Student: The target is a profilin-like protein from Thoracicalcarea: MSWQDYVNKQLLATGSLRDALIMGMDGVIWARSTGLQETKPEEVQNLLASLSDGGATLEDVGGIRVAGTRYLYLAGEPGVFLSCKRAAVGLYVRQTQRVAIVALYQDPATLQQCEACVTSLCHYLGNKGF

The starting antibody Fv is: VH: QVQLVQSGAEVKKPGASVKVSCKASGYTFTLYGMSWVRQAPGQGLEWMGVINVAGKTKYAQKLQGRVTMTTDTSTSTAYMELRSLRSDDTAVYYCARQELFGMDVWGQGTTVTVSS VL: DIQMTQSPSSLSASVGDRVTITCRASEDISDMLSWYQQKPGKAPKLLIYAADILQTGVPSRFSGSGSGTDFTLTISSLQPEDFATYYCQQDSSGYTFGQGTKLEIK

Co-folded model of the target and the binder:
């Protein structure tokens, strides 16, 4: 099973997410959906840095950019997750020890639905050594 | 406690339709998909299909065209309708909460008997 | 649809025995396989998901292994409550079940 299959089958097919992306904690993107094709290397590095401090610096600089769109910080926990939003679109990022999952959800899908889906995949990946 | 409670047993004639309900409680209904599985007397389990949290469905190829799965989020209830019933549709029908990796909570089953 | 074939269809065993049940997929399903236990008149119960991850509350005498097309469920020391029918299920594409393995007391 490819990393793209996790995006398509385990994330998007749930109906909980608009877009998703999986990357290594080194910033290498392993798979992504169409709506995240424009994600830039500098955006990935900023995302990983913000994930490591739980978004502490994002509140000061007014949010984080992913695939050209800026999302305002709402919440985070260092080394665990970030939650951001812009209008009807939410950005949720969660990591394991070795990978990070970036998810976009959009009304009527909720943060709770997105978080449940992403956390379930993170749990599975953690149990498999990632 | 997480629970799926299904509607009662049904007896149908060939050619009729049946609609089985599955009422969820003890968890946030909109976070999980729902699968339907049937079991003919003395036989194994047969997956029928799944409905995801956005209402999108995927059906077993054998049943495509005869089955419809829906949800009503206001009542936390899933439905499975099987049309053009045949005698070999006689089975116990289960709903099951669909996790990413398996079906972790099952209803008690609904017996549907199709006889002329 | 992916076909799932279980072996054996039935077996008899004594309490304390080590029991092995196998499941084969018609195509590569990676580790996307679950095992279920069903007792007569009851709904199935999830035992193992993702080929080898034990569901919460399932006794440690149950274990799973395999990847790709060939998978195994093992009960290391059979208990009286383990006499049941066991099903594998792929969850890679759709959710097709094997035909089941009935485990009876010898």
């Amino acid at each position: 099973m490819s990393w793209q299959d996790y995006v398509n089958k385990q994330l998007l097919a749930t109906g909980s997410l608009r877009d998703a992306l999986i990357m290594g904690m080194d910033g290498v993107i392993w798979a992504r959906s169409t709506g995240l094709q424009e994600t830039k290397p500098e955006e990935v590095q900023n995302l990983l840095a913000s994930l490591s401090d739980g978004g502490a610096t994002l509140e000061d600089v007014g949010g984080i950019r992913v695939a050209g769109t800026r999302y305002l910080y709402l919440a985070g926990e260092p080394g665990v997750f970030l939650s951001c939003k812009r209008a009807a679109v939410g950005l949720y990022v969660r990591q394991t020890q070795r990978v990070a999952i970036v998810a976009l959800y959009q009304d009527p899908a909720t943060l709770q639905q997105c978080e449940a889906c992403v956390t379930s995949l993170c749990h599975y990946l953690g149990n498999k050594g990632f | 406690q997480v629970q799926l409670v299904q509607s009662g047993a049904e007896v149908k004639k060939p050619g009729a339709s049946v609609k089985v309900s599955c009422k969820a409680s003890g968890y946030t209904f909109t976070l999980y998909g729902m699968s339907w599985v049937r079991q003919a007397p003395g036989q194994g389990l047969e997956w029928m299909g799944v409905i995801n949290v956005a209402g999108k469905t995927k059906y077993a190829q054998k049943l495509q065209g005869r089955v419809t799965m829906t949800t009503d989020t206001s009542t936390s209830t899933a439905y499975m309708e099987l049309r053009s019933l045949r005698s070999d549709d006689t089975a116990v029908y289960y709903c099951a909460r669909q996790e990413l990796f398996g079906m972790d909570v099952w209803g008690q089953g609904t017996t549907v008997t199709v006889s002329s | 649809d992916i076909q799932m074939t279980q072996s054996p269809s039935s077996l008899s065993a004594s309490v304390g025995d080590r029991v092995t049940i196998t499941c084969r997929a018609s195509e590569d399903i990676s580790d996307m396989l679950s095992w279920y236990q069903q007792k007569p008149g009851k709904a199935p119960k999830l035992l193992i998901y993702a080929a080898d991850i034990l569901q919460t509350g399932v006794p440690s005498r149950f274990s799973g292994s395999g990847s790709g097309t060939d998978f195994t469920l093992t009960i290391s020391s059979l208990q009286p409550e383990d006499f049941a029918t066991y099903y594998c299920q792929q969850d890679s594409s759709g959710y097709t079940f094997g035909q089941g393995t009935k485990l009876e007391i010898k």

Tutor: Every structure and outcome here is a computed prediction, with no laboratory measurement behind it.

Student: Numbering sequentially along each chain, the first round is heavy L31→T/L100→P. What do those leucines touch?

Tutor: Heavy L31 rests against target Q112, Q113 and A116, and heavy L100 against target Q10, S120 and L121. The pair is predicted to be very harmful, leaving no reliable binding pose. Both changes remove nonpolar surface, and proline may also distort CDR-H3, but their effects cannot be separated here.

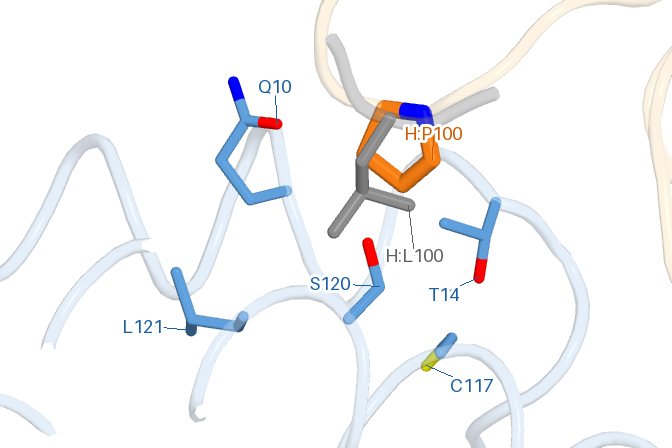
Heavy L100→P near target Q10, S120 and L121, with the old side chain gray, the new one orange and target residues blue. In every panel, a dashed line is a polar contact in that particular model; the text goes by what most predictions agree on, which may be fewer bonds.

Student: What about light D31→I?

Tutor: This CDR-L1 aspartate hydrogen-bonds to target Y124 and forms a salt bridge with target K128. The prediction is strongly harmful, and the antibody's placement becomes uncertain. Isoleucine's side chain can make neither bond, and its branched bulk may fit poorly.

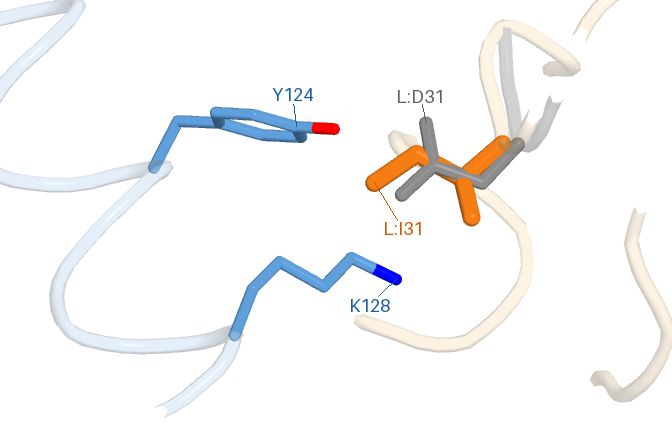
Light D31→I overlaid on the template's pose, beside target Y124 and K128.

Student: And light M32→Y, next door?

Tutor: The methionine lies against target M1. Tyrosine is predicted to be very harmful, with no dependable pose. Perhaps a rigid ring cannot settle where a flexible chain can.

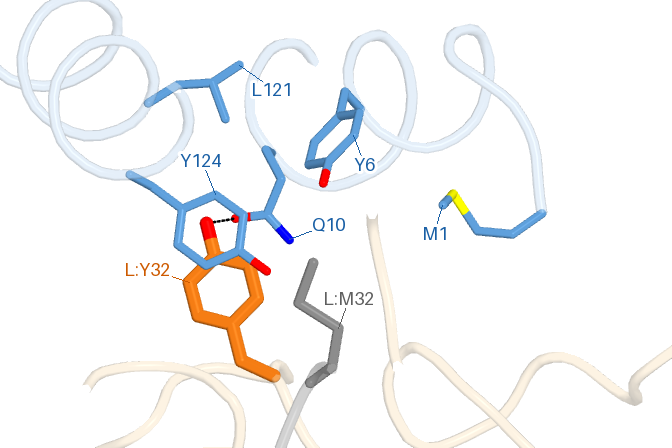
Light M32→Y among target M1, Y6, Q10, L121 and Y124.

Student: How does heavy N52→D fare?

Tutor: In CDR-H2, this asparagine hydrogen-bonds to the backbone of target A13 and contacts target T14. Despite its similar shape, aspartate comes out as highly harmful, and no clear complex is predicted. The likely reason is that it cannot donate a side-chain hydrogen bond to a backbone carbonyl.

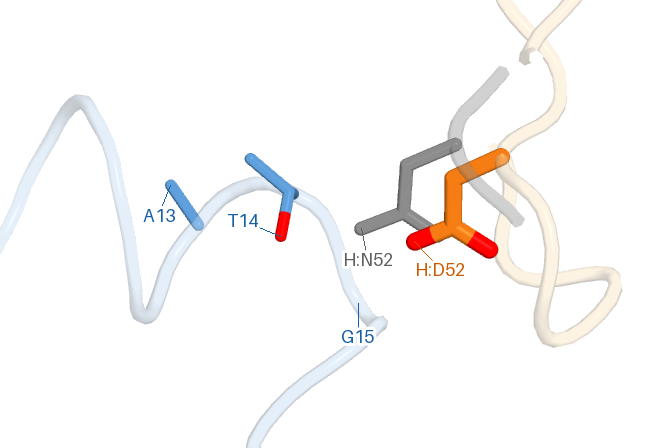
Heavy N52→D beside target A13, T14 and G15.

Student: What happens with light D31→Y/S92→A?

Tutor: Light D31 has its bonds to target Y124 and K128, while light S92, in CDR-L3, only grazes target M1 and K9. Together they are predicted to be very harmful, and the pose is unresolved. A bulky ring at light 31 is a plausible cause, though the alanine may contribute.

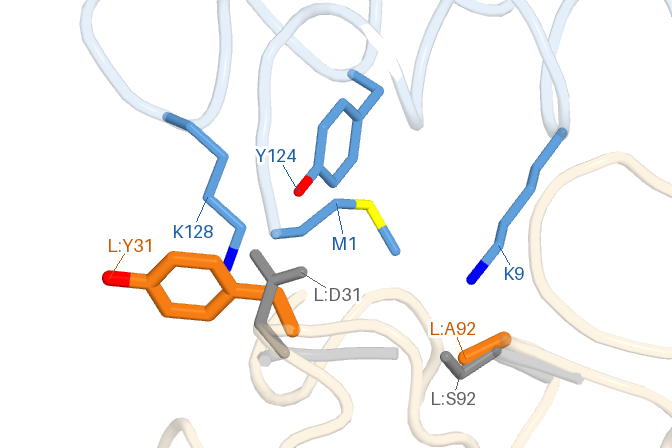
Light D31→Y/S92→A overlaid on the template's pose, with target M1, K9, Y124 and K128.

Student: And light S92→Y alone?

Tutor: It replaces that same serine at the fringe of target M1 and K9. This is predicted to be helpful, and the variant becomes the template. Tyrosine leans on target M1 and hydrogen-bonds to target D5, apparently spanning a gap too wide for serine.

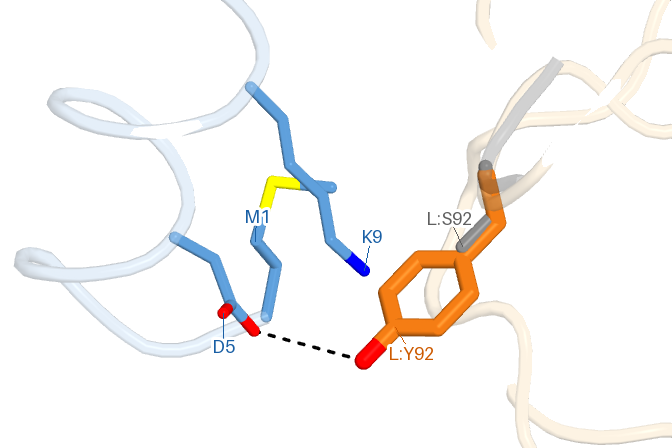
Light S92→Y with target M1, D5 and K9.

Student: What does light D31→S do on this template?

Tutor: Here the aspartate both rests on and hydrogen-bonds to target Y124, and still pairs with target K128. Serine is predicted to be severely harmful, yielding no trustworthy pose. This template seems to depend on interactions that a shorter, neutral side chain cannot supply.

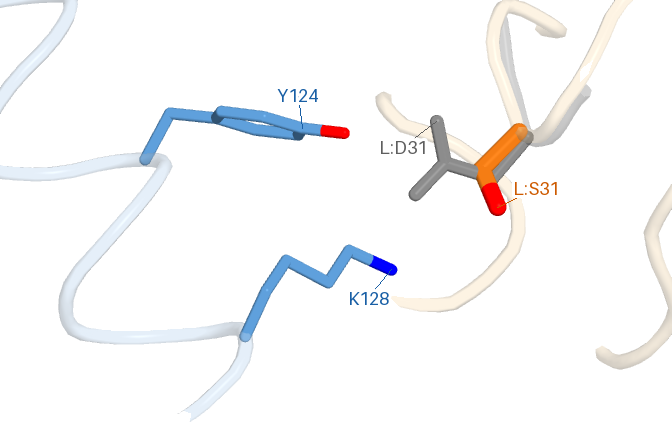
Light D31→S overlaid on the template's pose, near target Y124 and K128.

Student: Next is heavy E99→H/light S30→N.

Tutor: Heavy E99 hydrogen-bonds to target S120. Light S30 contacts target M1 and hydrogen-bonds to its backbone. The combination is predicted to be harmless but no improvement, so the template stays. Histidine only brushes target S120, and asparagine keeps the contact with target M1 without the bond. Light I53 gains contact with target Y124, while light D31 and Y92 lose some packing. Neither lost hydrogen bond appears essential.

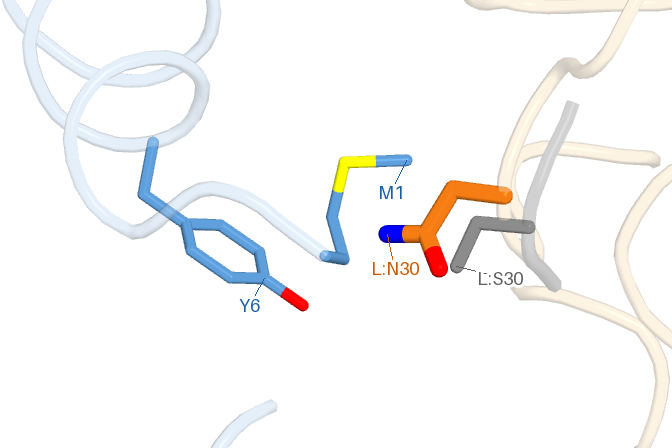
Light S30→N near target M1 and Y6.

Student: What about heavy V53→A?

Tutor: The valine's backbone hydrogen-bonds to that of target T14, and the residue nestles against target G15 and S16, in a loop. Trimming it is predicted to be very harmful, with no convincing pose. Alanine can make the same backbone bond, so the missing methyl groups probably matter for packing or loop shape.

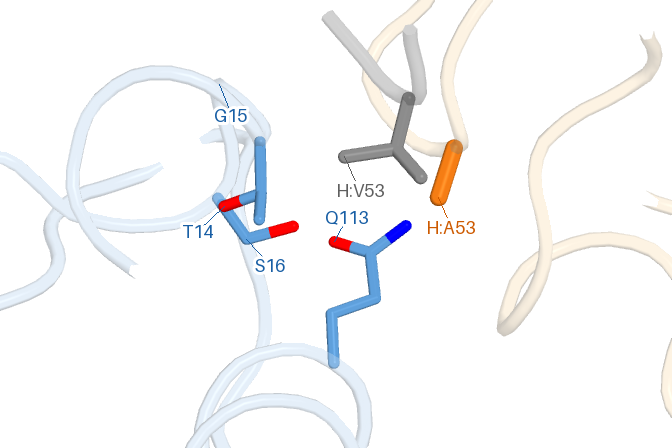
Heavy V53→A with target T14, G15, S16 and Q113.

Student: And heavy N52→K?

Tutor: That again replaces the asparagine touching target A13 and T14. The predicted effect is strongly harmful, and no pose stands out. Lysine can donate hydrogen bonds but is long and charged. Taken with the aspartate result, this suggests the site needs a compact, neutral donor.

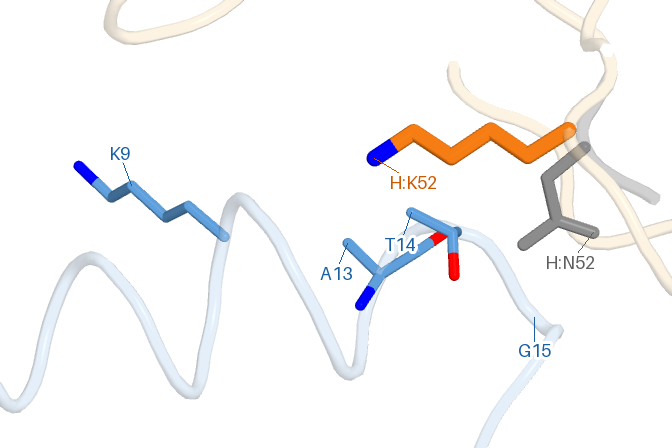
Heavy N52→K overlaid on the template's pose, near target K9, A13, T14 and G15.

Student: How about heavy E99→R/light S93→D?

Tutor: Heavy E99 has its bond to target S120, and light S93 makes no consistent contact. The pair is predicted to be helpful, and both enter the template. Arginine has no stable partner on the target, aspartate just reaches target K9, and light M32 now meets target Y6. Attraction to the lysine may help, but these sparse contacts don't explain the gain or assign it to either substitution.

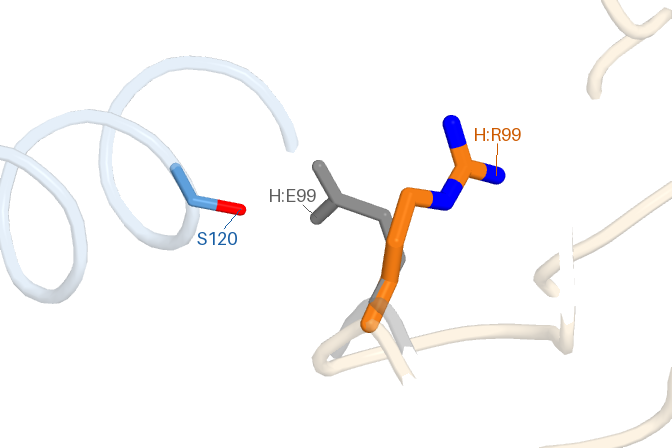
Heavy E99→R with target S120.

Student: Light D31→S now comes up again. What happens?

Tutor: The aspartate still bonds to target Y124 and K128. This time serine is predicted to be helpful, and it is carried forward. It sits against both residues and hydrogen-bonds to target Y124 through backbone. Light S30 gains hydrogen bonds to target Y6 and Y124, and light M32 gains contact with target Y124. A smaller residue may let the loop settle closer, provided the rest of the interface holds without that salt bridge. Only heavy R99 and light D93 distinguish this from the earlier attempt, so the effect depends on context.

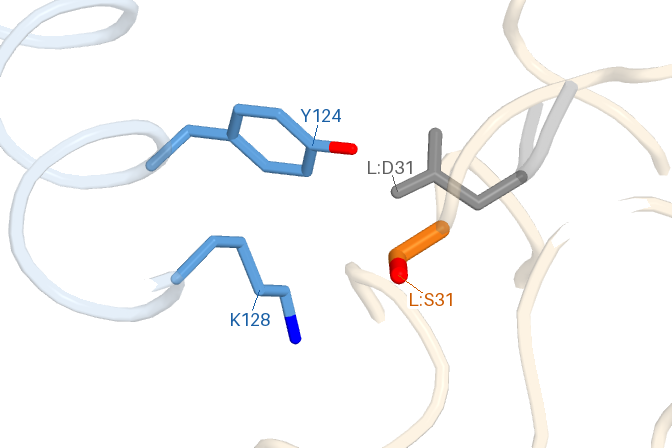
Light D31→S beside target Y124 and K128.

Student: What does heavy L31→T do by itself?

Tutor: The leucine now lies against target Q112 and Q113. Threonine is predicted to be very harmful. It scarcely reaches either glutamine, and farther away light S30 loses its bond to target Y6 and light Y92 its packing against target D5. Leucine's length probably steadies this end of the interface.

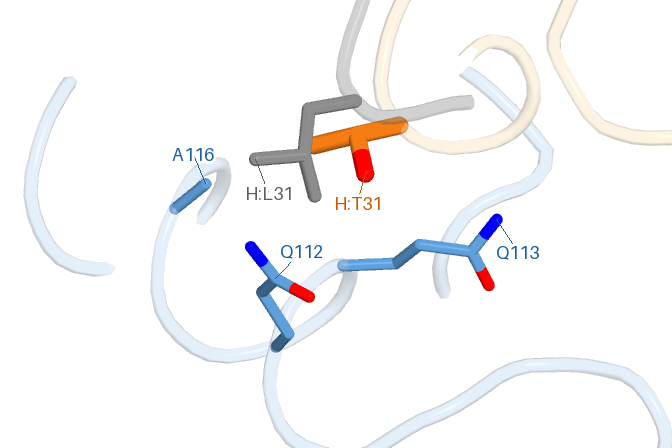
Heavy L31→T with target Q112, Q113 and A116.

Student: And heavy L31→S?

Tutor: Starting from the same leucine contacts, the prediction is also strongly harmful. Serine only skims target Q112 and Q113. Glutamines have nonpolar stems, which leucine seems to cover better than either short, polar replacement.

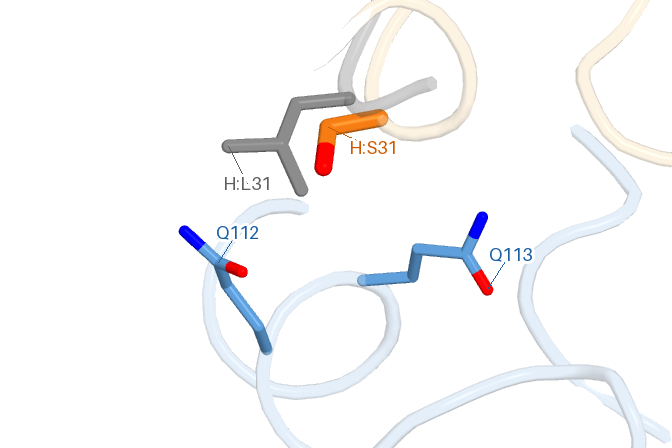
Heavy L31→S with target Q112 and Q113.

Student: What about light D93→M?

Tutor: In the current template, this aspartate lies against target K9 and forms a salt bridge with it. Methionine is predicted to be very harmful. It makes only a glancing contact with the lysine, suggesting that the negative charge is what counts.

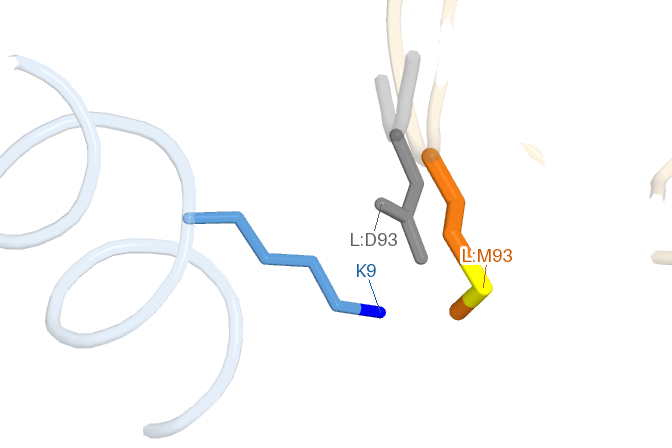
Light D93→M beside target K9.

Student: Which design is best overall?

Tutor: The one carrying heavy E99→R and light D31→S/S92→Y/S93→D. It is predicted to be far better than the start, with a confidently modelled interface: VH: QVQLVQSGAEVKKPGASVKVSCKASGYTFTLYGMSWVRQAPGQGLEWMGVINVAGKTKYAQKLQGRVTMTTDTSTSTAYMELRSLRSDDTAVYYCARQRLFGMDVWGQGTTVTVSS VL: DIQMTQSPSSLSASVGDRVTITCRASEDISSMLSWYQQKPGKAPKLLIYAADILQTGVPSRFSGSGSGTDFTLTISSLQPEDFATYYCQQDYDGYTFGQGTKLEIK

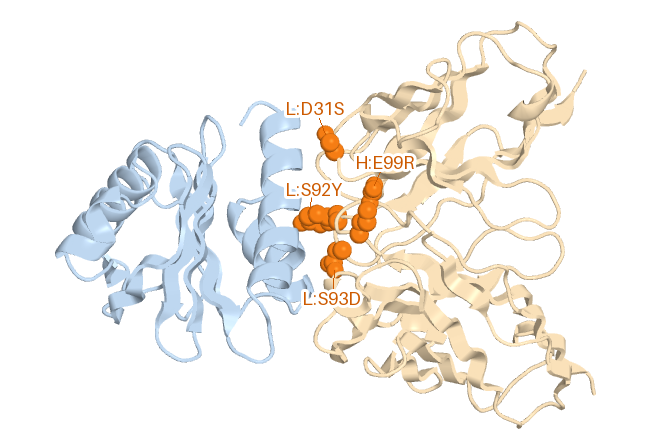
The final complex, with the target pale blue, the binder pale orange and side chains that differ from the start as orange spheres.

Student: So what does this target want from a binder?

Tutor: On the heavy chain, the predictions favor leucine's nonpolar reach at 31 against target Q112 and Q113, a compact neutral donor at 52 for the backbone of target A13, and valine at 53 against target G15 and S16. Heavy L100 and F101 cover target L121 and Y124, though neither is tested alone.

On the light chain, they favor tyrosine at 92, reaching target M1, D5, K9 and Q10, a negative charge at 93 for target K9, and flexible methionine at 32. Light D52 keeps a salt bridge to target K128. Light 31 suits a small polar residue beside target Y124, with serine favored only once heavy R99 and light D93 are present.

They argue against shortening heavy 31 or 53, putting a charge at heavy 52, adding bulk at light 31 or 32, and giving up the charge at light 93.